Shaping an antibody Fv against the phosphocarrier protein HPr

A methionine in a helix of HPr, a phosphocarrier protein from Bacillales, lies between the two variable domains of the antibody studied here. All structures are computed, and every effect comes from comparing modelled interfaces, with nothing measured.

The target sequence is MIEKKVVVGLPHGLHARPAANFVKLATTFKSEIKLVKNEKEANGKSIMGVMASAIAKGDEISLVANGVDEAEAIAALEKVLLEEE

The starting Fv is VH: DVQLQESGPSLVKPSQTLSLTCSVTGDSITKGYFSWIRKFPGNRLEYMGYVNYDGPTHYNPSLKSRISITRDTSKNQYYLDLNSVTTEDTATYYCANVDLEYWGQGTLVTVSA VL: DIVLTQSPATLSVTPGNSVSLSCRASQSVLILLHWYQQKSHESPRLLIKAADERVSGIPSRFSGSGSGTDFTLSINSVETEDFGMYFCQQALYIPVTFGGGTKLEIK

A model of the two together, with the target as the first chain:
Amino acid sequence: MIEKKVVVGLPHGLHARPAANFVKLATTFKSEIKLVKNEKEANGKSIMGVMASAIAKGDEISLVANGVDEAEAIAALEKVLLEEE
Amino acid sequence: DVQLQESGPSLVKPSQTLSLTCSVTGDSITKGYFSWIRKFPGNRLEYMGYVNYDGPTHYNPSLKSRISITRDTSKNQYYLDLNSVTTEDTATYYCANVDLEYWGQGTLVTVSA
Amino acid sequence: DIVLTQSPATLSVTPGNSVSLSCRASQSVLILLHWYQQKSHESPRLLIKAADERVSGIPSRFSGSGSGTDFTLSINSVETEDFGMYFCQQALYIPVTFGGGTKLEIK
Repeated sequence: MIEKKVVVGLPHGLHARPAANFVKLATTFKSEIKLVKNEKEANGKSIMGVMASAIAKGDEISLVANGVDEAEAIAALEKVLLEEE
Repeated sequence: DVQLQESGPSLVKPSQTLSLTCSVTGDSITKGYFSWIRKFPGNRLEYMGYVNYDGPTHYNPSLKSRISITRDTSKNQYYLDLNSVTTEDTATYYCANVDLEYWGQGTLVTVSA
Repeated sequence: DIVLTQSPATLSVTPGNSVSLSCRASQSVLILLHWYQQKSHESPRLLIKAADERVSGIPSRFSGSGSGTDFTLSINSVETEDFGMYFCQQALYIPVTFGGGTKLEIK
């Protein structure tokens, strides 16, 4: 299990198109993916959970991956949260 | 663990507001995300919306002008209000977590004159 | 909204035989397709998430497959406790939507 704290760089946060893109990418990994904000966990492979978490630009959240490809998942998903690529 | 239980009237007259309560036990509703779903006669399921504490709630566009989902963290409850009901709103109403992994027992609401 | 079409509407099976239930989406939902069982007078029960991931506690005779627009729930050696309704649900696009269901009944 890897947990990484990320300050979200997405201009409009993690909803609408960025939320769909995050979820699409997360589903390519075998690992469980979680987003944690203010002690609330959201399933990173759930569009409803990601939208409901209301993650905004500048929020510090924990990105959590647990599984055989957890390192690859963290690396890829962190880029999405930082608005890299 | 976390358990959800719907409560409210089983009969509502047309044009009135349908009001339901979901009581959550086993954990605080401030630690998760919760939603309402309904099942019509004939087995059609419809996602109604979710409550959000830190941003806008989301409602199914088909219900947007009629639906309100609210919460009371001190009672560990969240609520559904559906305005201006018709007989087509007759359904079994469920509360569930937002990922739809665990559901309440459901409550049948009949809209009839 | 994404339309999910389940077929057949009703499937009659003798216990011990195997069956496959189909769910087709009106556009790709990648692998974000879930399967639920609902028996009479019960709440829906999640069986399979993300096309093929069996939920903890679900018997191994249940399996899911597919991606994109075509998905299958397979039940190997149906048991009498398996009769009831089966729904698919897409979880990629808002609002999330359900199929119309397949009724699994004793032959």

Numbering runs sequentially along each chain. Antibody residues are marked VH or VL, and unmarked residues are the target's. The methionine is Met48, with Ile47, Met51 and Ala52 nearby and Lys24, Thr27 and Lys40 on the flanks. Each variant is built on and compared with the template, the best design so far.

Would VH Tyr33 to Leu, VH Asn52 to Phe and VL Leu32 to Tyr make the binder better? Probably not; it looks far worse. In the template, VH Tyr33 rests against Lys40, Ala52 and Ser53, VH Asn52 hydrogen bonds to the Ala52 backbone, and VL Leu32 meets Thr27. The variant has no reliable placement. Phenylalanine cannot make that hydrogen bond and two new rings may cause crowding, but no one substitution can be blamed.

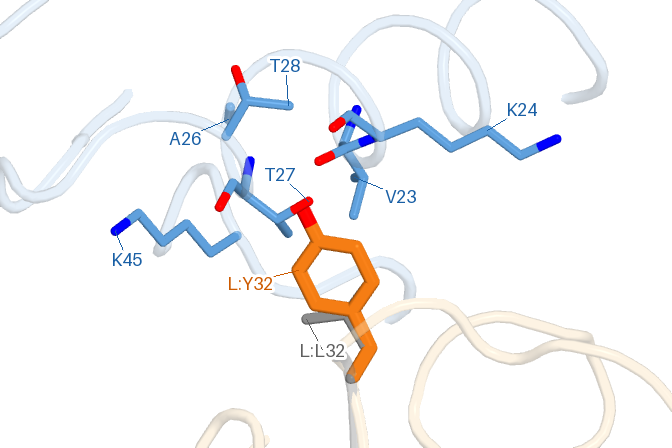
VL Leu32 to Tyr is overlaid on the template's pose near Lys24, Thr27 and Lys45, with the old side chain gray, the new one orange and target residues blue. Dashes in these pictures mark polar contacts in a single prediction; the description keeps to bonds found in a majority of the models.

Does VH Val98 to Ile disrupt association with the target? No, predicted association is about the same. In CDR-H3, valine lies against Met48, and isoleucine also reaches Gly49. VH Leu100 joins in at Met48, while VH Tyr50 trades that contact for a hydrogen bond to the Ala52 backbone. The extra carbon seems to fit without profit, so valine stays.

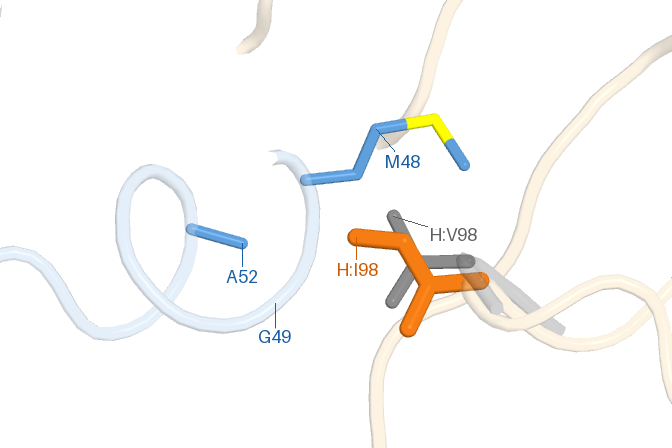
VH Val98 to Ile is shown with Met48, Gly49 and Ala52.

Do VH Lys31 to Gln, VH Gly32 to Val and VH Asn52 to Phe loosen the hold on the target? Yes, the predicted hold is greatly reduced, and the model finds no convincing complex. The two original CDR-H1 residues only skim the target around Lys40, though valine could restrict a backbone that glycine leaves flexible. The recurrence of VH Phe52 casts suspicion on the lost backbone hydrogen bond without proving the case.

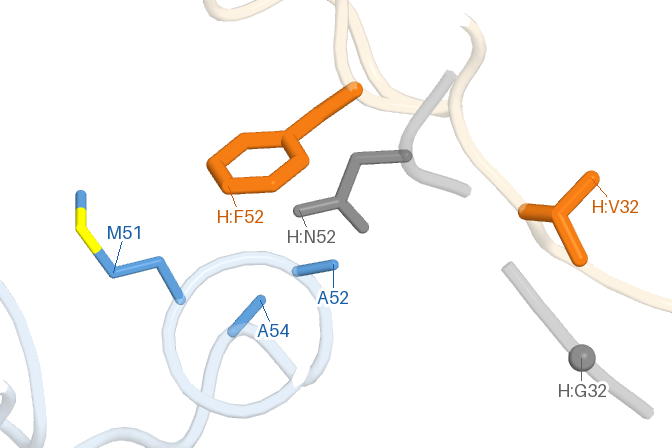
VH Asn52 to Phe and VH Gly32 to Val are shown with Met51, Ala52 and Ala54.

Does VH His58 to Tyr improve binding, or is it a liability? It is predicted to improve binding, and this variant becomes the template. Neither side chain at this CDR-H2 position touches the target consistently. VH Tyr50 gains a hydrogen bond to the Ala52 backbone and VH Leu100 meets Met48, while VH Tyr50 leaves Met48 and VL Ile94 leaves Ile47 and Met48. Similar shifts accompany VH Ile98 without benefit, so the contacts do not explain the gain.

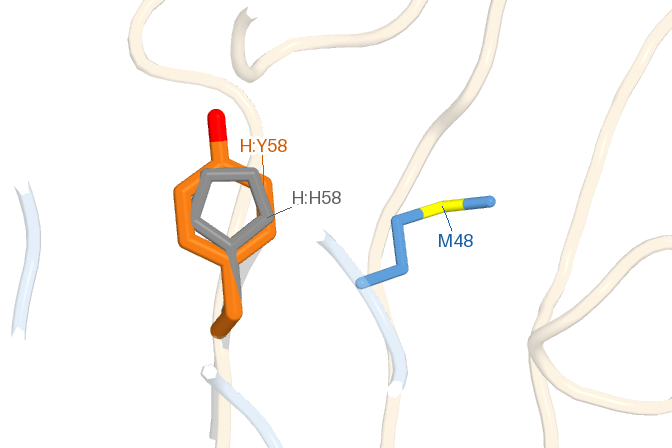
VH His58 to Tyr is shown beside Met48.

Do VH Lys31 to Asp, VH Asp99 to His and VL Ala91 to Ile weaken binding? Yes, the prediction is far weaker, with no dependable pose. In the template, VH Asp99 hydrogen bonds to Ser46, while VH Lys31 brushes Lys40 and VL Ala91 brushes Ile47. Histidine may be a poor substitute for the compact carboxylate, and isoleucine may be too bulky in CDR-L3. Those effects cannot be separated from each other or from the charge reversal.

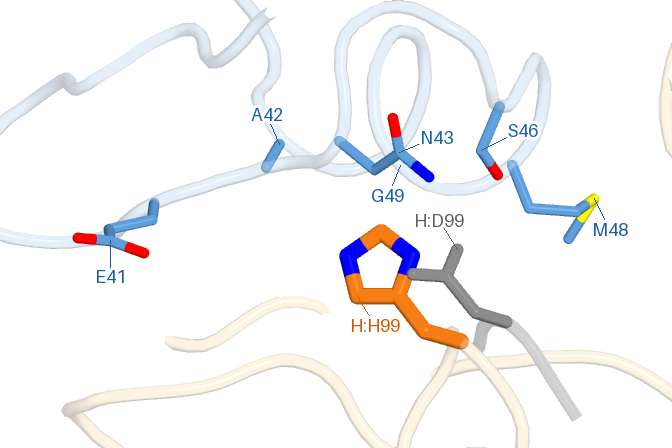
VH Asp99 to His is shown with Asn43, Ser46, Met48 and Gly49.

How is binding affected by VL Ile31 to Thr and VL Ala91 to Gly? Positively, in the model, and both substitutions enter the template. VL Thr31 only grazes Thr27, where isoleucine sat closely, and VL Gly91 stays at the fringe of Ile47. VL Leu30 now reaches Thr27, VH Tyr50 replaces VH Leu100 at Met48, and the VH Thr30 backbone replaces VH Asn52 in hydrogen bonding to Lys40. Smaller side chains may let the Fv settle better, though either substitution could be responsible.

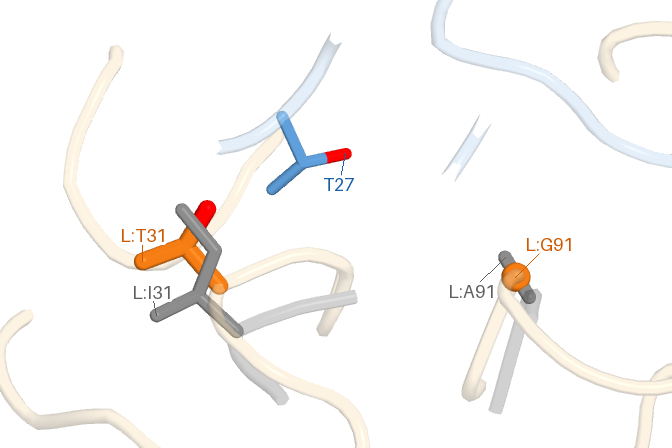
VL Ile31 to Thr and VL Ala91 to Gly are shown with Thr27.

Would VH Asp99 to Pro and VL Gly91 to Ile make a better binder? Probably not; it looks much worse and cannot be placed with confidence. Proline has no side-chain group to bond with Ser46 and constrains CDR-H3, while isoleucine adds bulk where glycine just approaches Ile47. Both variants lacking VH Asp99 also carry VL Ile91, so either change could be the cause.

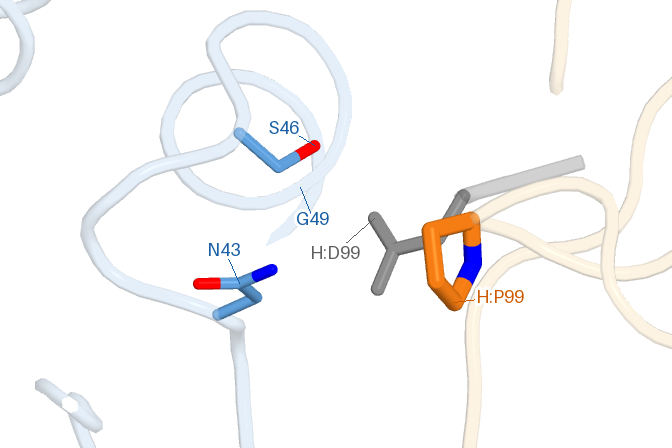
VH Asp99 to Pro is overlaid on the template's pose with Asn43, Ser46 and Gly49.

Does VH Val98 to Ile disrupt association in the present template? No, computed association is again essentially unaffected. Isoleucine adds Gly49 to the Met48 contact, VH Leu100 replaces VL Ile94 at Met48, and the Lys40 hydrogen bond passes from VH Thr30 to VH Asn52. These exchanges appear to balance, and the template keeps valine.

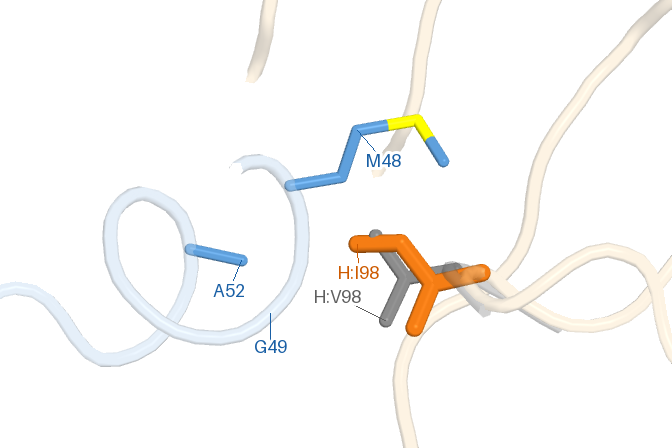
VH Val98 to Ile is shown against Met48, Gly49 and Ala52.

Do VH Thr30 to Ser, VH Tyr33 to Ser and VH Phe34 to Tyr reduce the hold on the target? No, the modelled hold is much the same, and the template stands. VH position 30 loses its backbone hydrogen bond to Lys40, and VH Ser33 merely skims Ala52 where tyrosine covered Lys40, Ala52 and Ser53. Neither residue at VH position 34 has a steady target contact. At Met48, VH Leu100 arrives as VH Tyr50 and VL Ile94 withdraw. The CDR-H1 contacts thus seem dispensable, at least in this combination.

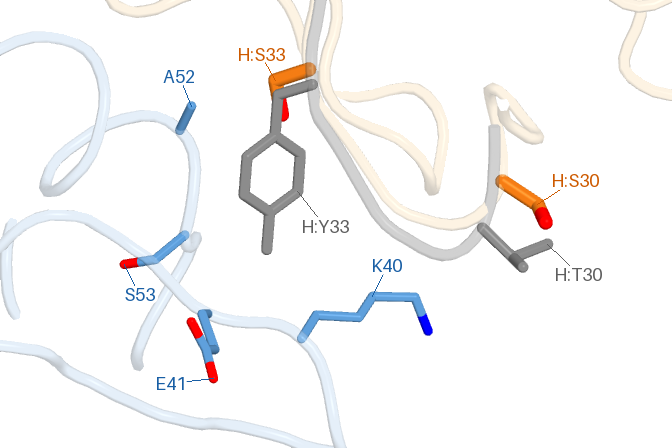
VH Tyr33 to Ser and VH Thr30 to Ser are shown with Lys40, Ala52 and Ser53.

Do VL Leu30 to Gly, VL Leu32 to Val and VL Val96 to Trp improve binding, or are they a liability? They are a large predicted liability, leaving no trustworthy pose. In the template, VL Leu30 covers Lys24 and Thr27, VL Leu32 covers Thr27 and Lys45, and VL Val96 touches Met48. Trimming the leucines removes nonpolar surface suited to the lysines' carbon chains, and tryptophan may crowd Met48. Any of these could contribute.

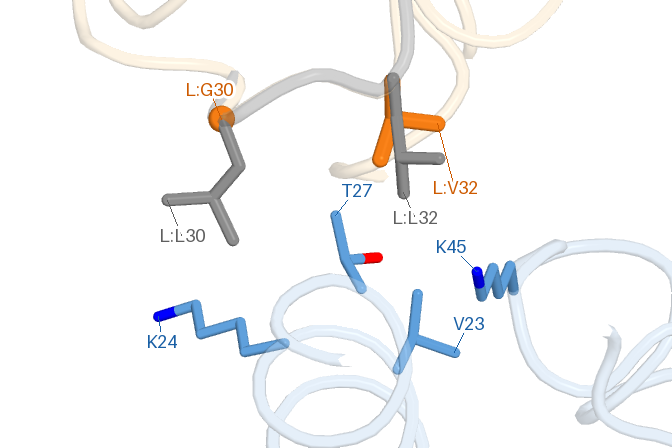
VL Leu32 to Val and VL Leu30 to Gly are overlaid on the template's pose with Val23, Lys24, Thr27 and Lys45.

Does VH Thr30 to Gln weaken binding? No, predicted binding looks unaffected, and the substitution is not kept. The backbone hydrogen bond to Lys40 gives way to a glancing contact. VH Leu100 gains Met48, while VL Leu30, VL Leu92 and VL Ile94 lose Thr27, Val23 and Met48 respectively. As with serine here, the result suggests that the Lys40 bond contributes little.

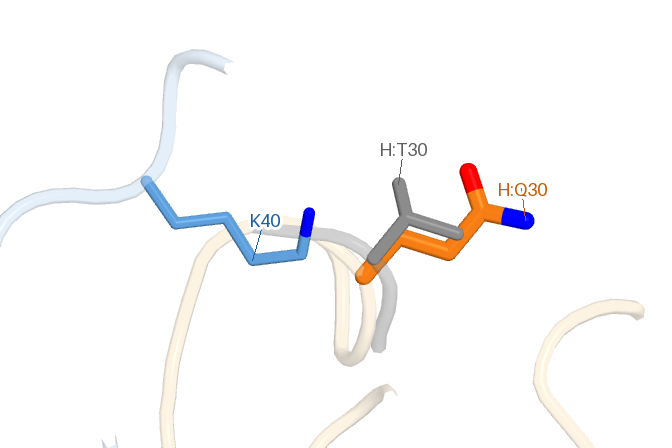
VH Thr30 to Gln is shown beside Lys40.

How is binding affected by VH Gly55 to Ser, VH Pro56 to Gln and VL Ile94 to Ala? Positively, by prediction, and all three pass into the template. VH position 55 stays clear of the target, and VH Gln56 touches Ala54 more lightly than proline did. VL Ala94 gives up Ile47 but keeps Met48 and Met51. VH Tyr58 now meets Met51, VH Asn52 presses on Ala52 and VH Val98 reaches Gly49, although VH Tyr33 leaves Ser53. The helix may sit more snugly, but the credit belongs to the set.

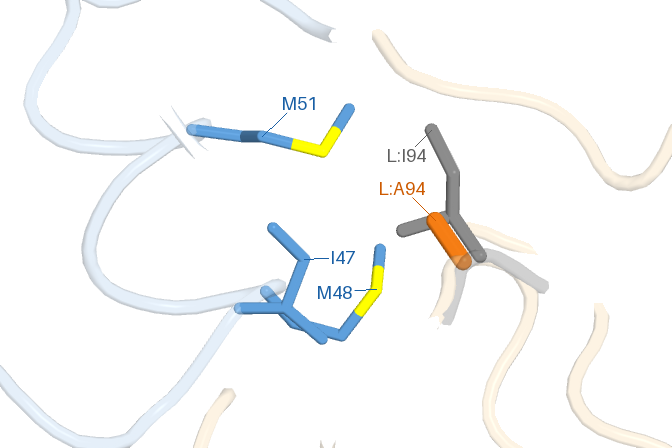
VL Ile94 to Ala is shown with Ile47, Met48 and Met51.

Would VH Tyr50 to Gly make the binder better? Probably not; it looks far worse. This CDR-H2 tyrosine lies against Met48, Met51 and Ala52 and hydrogen bonds to the backbone of the last two. Glycine does none of this, and VH Val98 loses Gly49 while VL Ala94 loses Met48. The ring and its hydroxyl appear to anchor the helix, supplying both nonpolar cover and a polar partner.

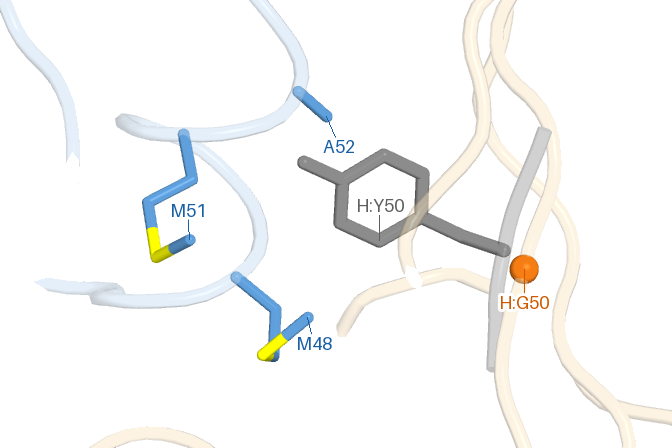
VH Tyr50 to Gly is shown with Met48, Met51 and Ala52.

Does VL Leu92 to Ser disrupt association with the target? Yes, predicted association is severely disrupted. From CDR-L3, leucine reaches Val23 and Lys24, whereas serine only brushes Ile47. No other contact changes, which suggests that this patch needs a nonpolar side chain long enough to cover it.

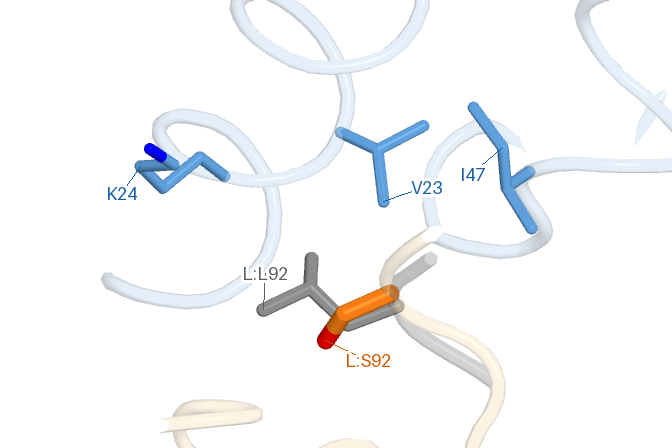
VL Leu92 to Ser is shown with Val23, Lys24 and Ile47.

Do VH Tyr58 to Trp, VL Gly91 to Thr and VL Leu92 to Thr loosen the hold on the target? Yes, the computed hold is reduced. Tryptophan keeps tyrosine's contacts with Met48 and Met51, and VL Thr91 gains a backbone-to-backbone hydrogen bond with Ile47. However, VL Thr92 loses Val23 and only grazes Lys24 and Ile47, while VH Val98 leaves Gly49 and VL Ala94 leaves Met48. Given the serine result, losing the leucine is a plausible cause, though it is not isolated here.

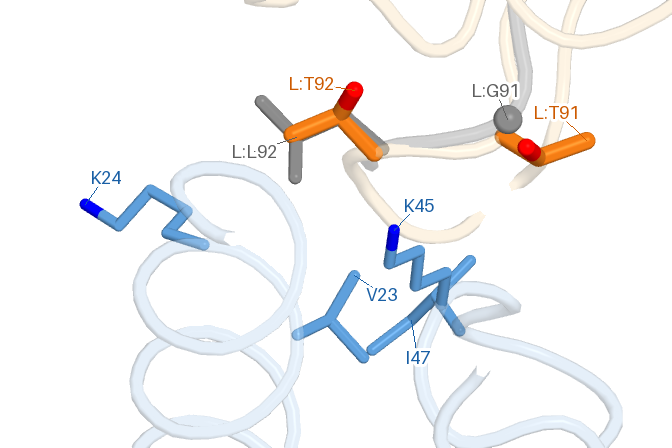
VL Leu92 to Thr and VL Gly91 to Thr are shown with Val23, Lys24, Lys45 and Ile47.

Do VH Asp54 to Leu and VH Val98 to Ile improve binding, or are they a liability? Neither; the pair is predicted to be about neutral and is not adopted. VH Asp54 forms a salt bridge with Lys40 in the starting design but has no steady contact in this template, and leucine just skims Ala54. Isoleucine adds Ala52 to the Met48 and Gly49 contacts, again without evident benefit.

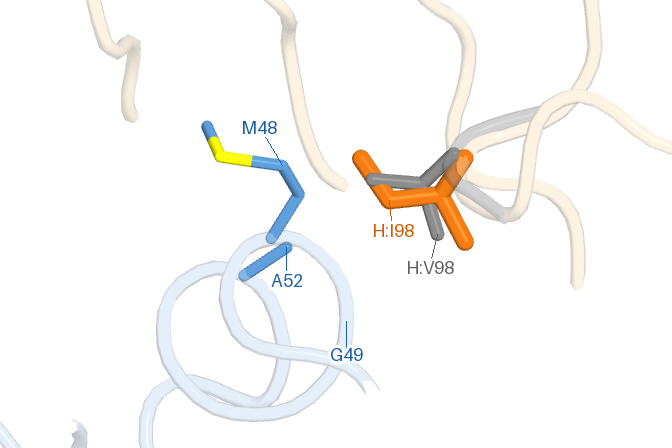
VH Val98 to Ile is shown near Met48, Gly49 and Ala52.

The best design therefore carries VH Gly55 to Ser, VH Pro56 to Gln, VH His58 to Tyr, VL Ile31 to Thr, VL Ala91 to Gly and VL Ile94 to Ala. Its interface is modelled with confidence, and it is predicted to bind far better than the starting Fv.

Its sequence is VH: DVQLQESGPSLVKPSQTLSLTCSVTGDSITKGYFSWIRKFPGNRLEYMGYVNYDSQTYYNPSLKSRISITRDTSKNQYYLDLNSVTTEDTATYYCANVDLEYWGQGTLVTVSA VL: DIVLTQSPATLSVTPGNSVSLSCRASQSVLTLLHWYQQKSHESPRLLIKAADERVSGIPSRFSGSGSGTDFTLSINSVETEDFGMYFCQQGLYAPVTFGGGTKLEIK

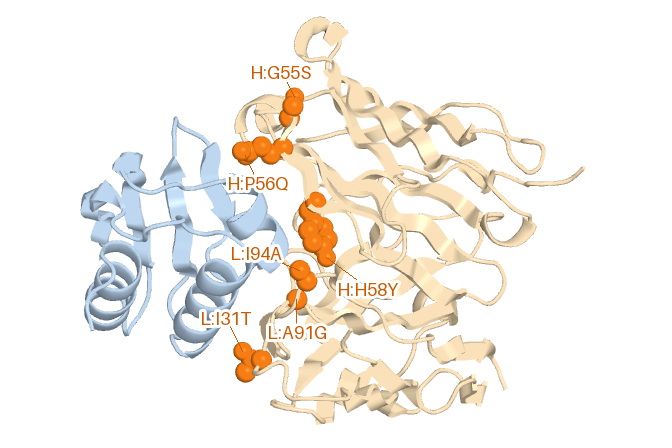
The final complex has the target in pale blue, the binder in pale orange and the side chains that differ from the start as orange spheres.

The predictions favor a binder that encloses the helix bearing Met48, Met51 and Ala52 and also covers Val23 and Lys24. The clearest needs are tyrosine at VH 50, for its ring and backbone hydrogen bonds, and a sizeable nonpolar residue such as leucine at VL 92. Tyrosine is preferred to histidine at VH 58, and valine suffices at VH 98. Smaller residues at VL 31, 91 and 94 are favored as parts of combined changes.

On less direct evidence, the predictions favor keeping VH Asn52 and VH Asp99 as hydrogen bond partners for Ala52 and Ser46, along with VL Leu30 and VL Leu32 beside Thr27. Contacts with Lys40 appear optional. The changes to avoid are stripping the side chain from VH 50 or putting a small polar one at VL 92 and, more tentatively, adding bulk at VH 52, VL 91 or VL 96.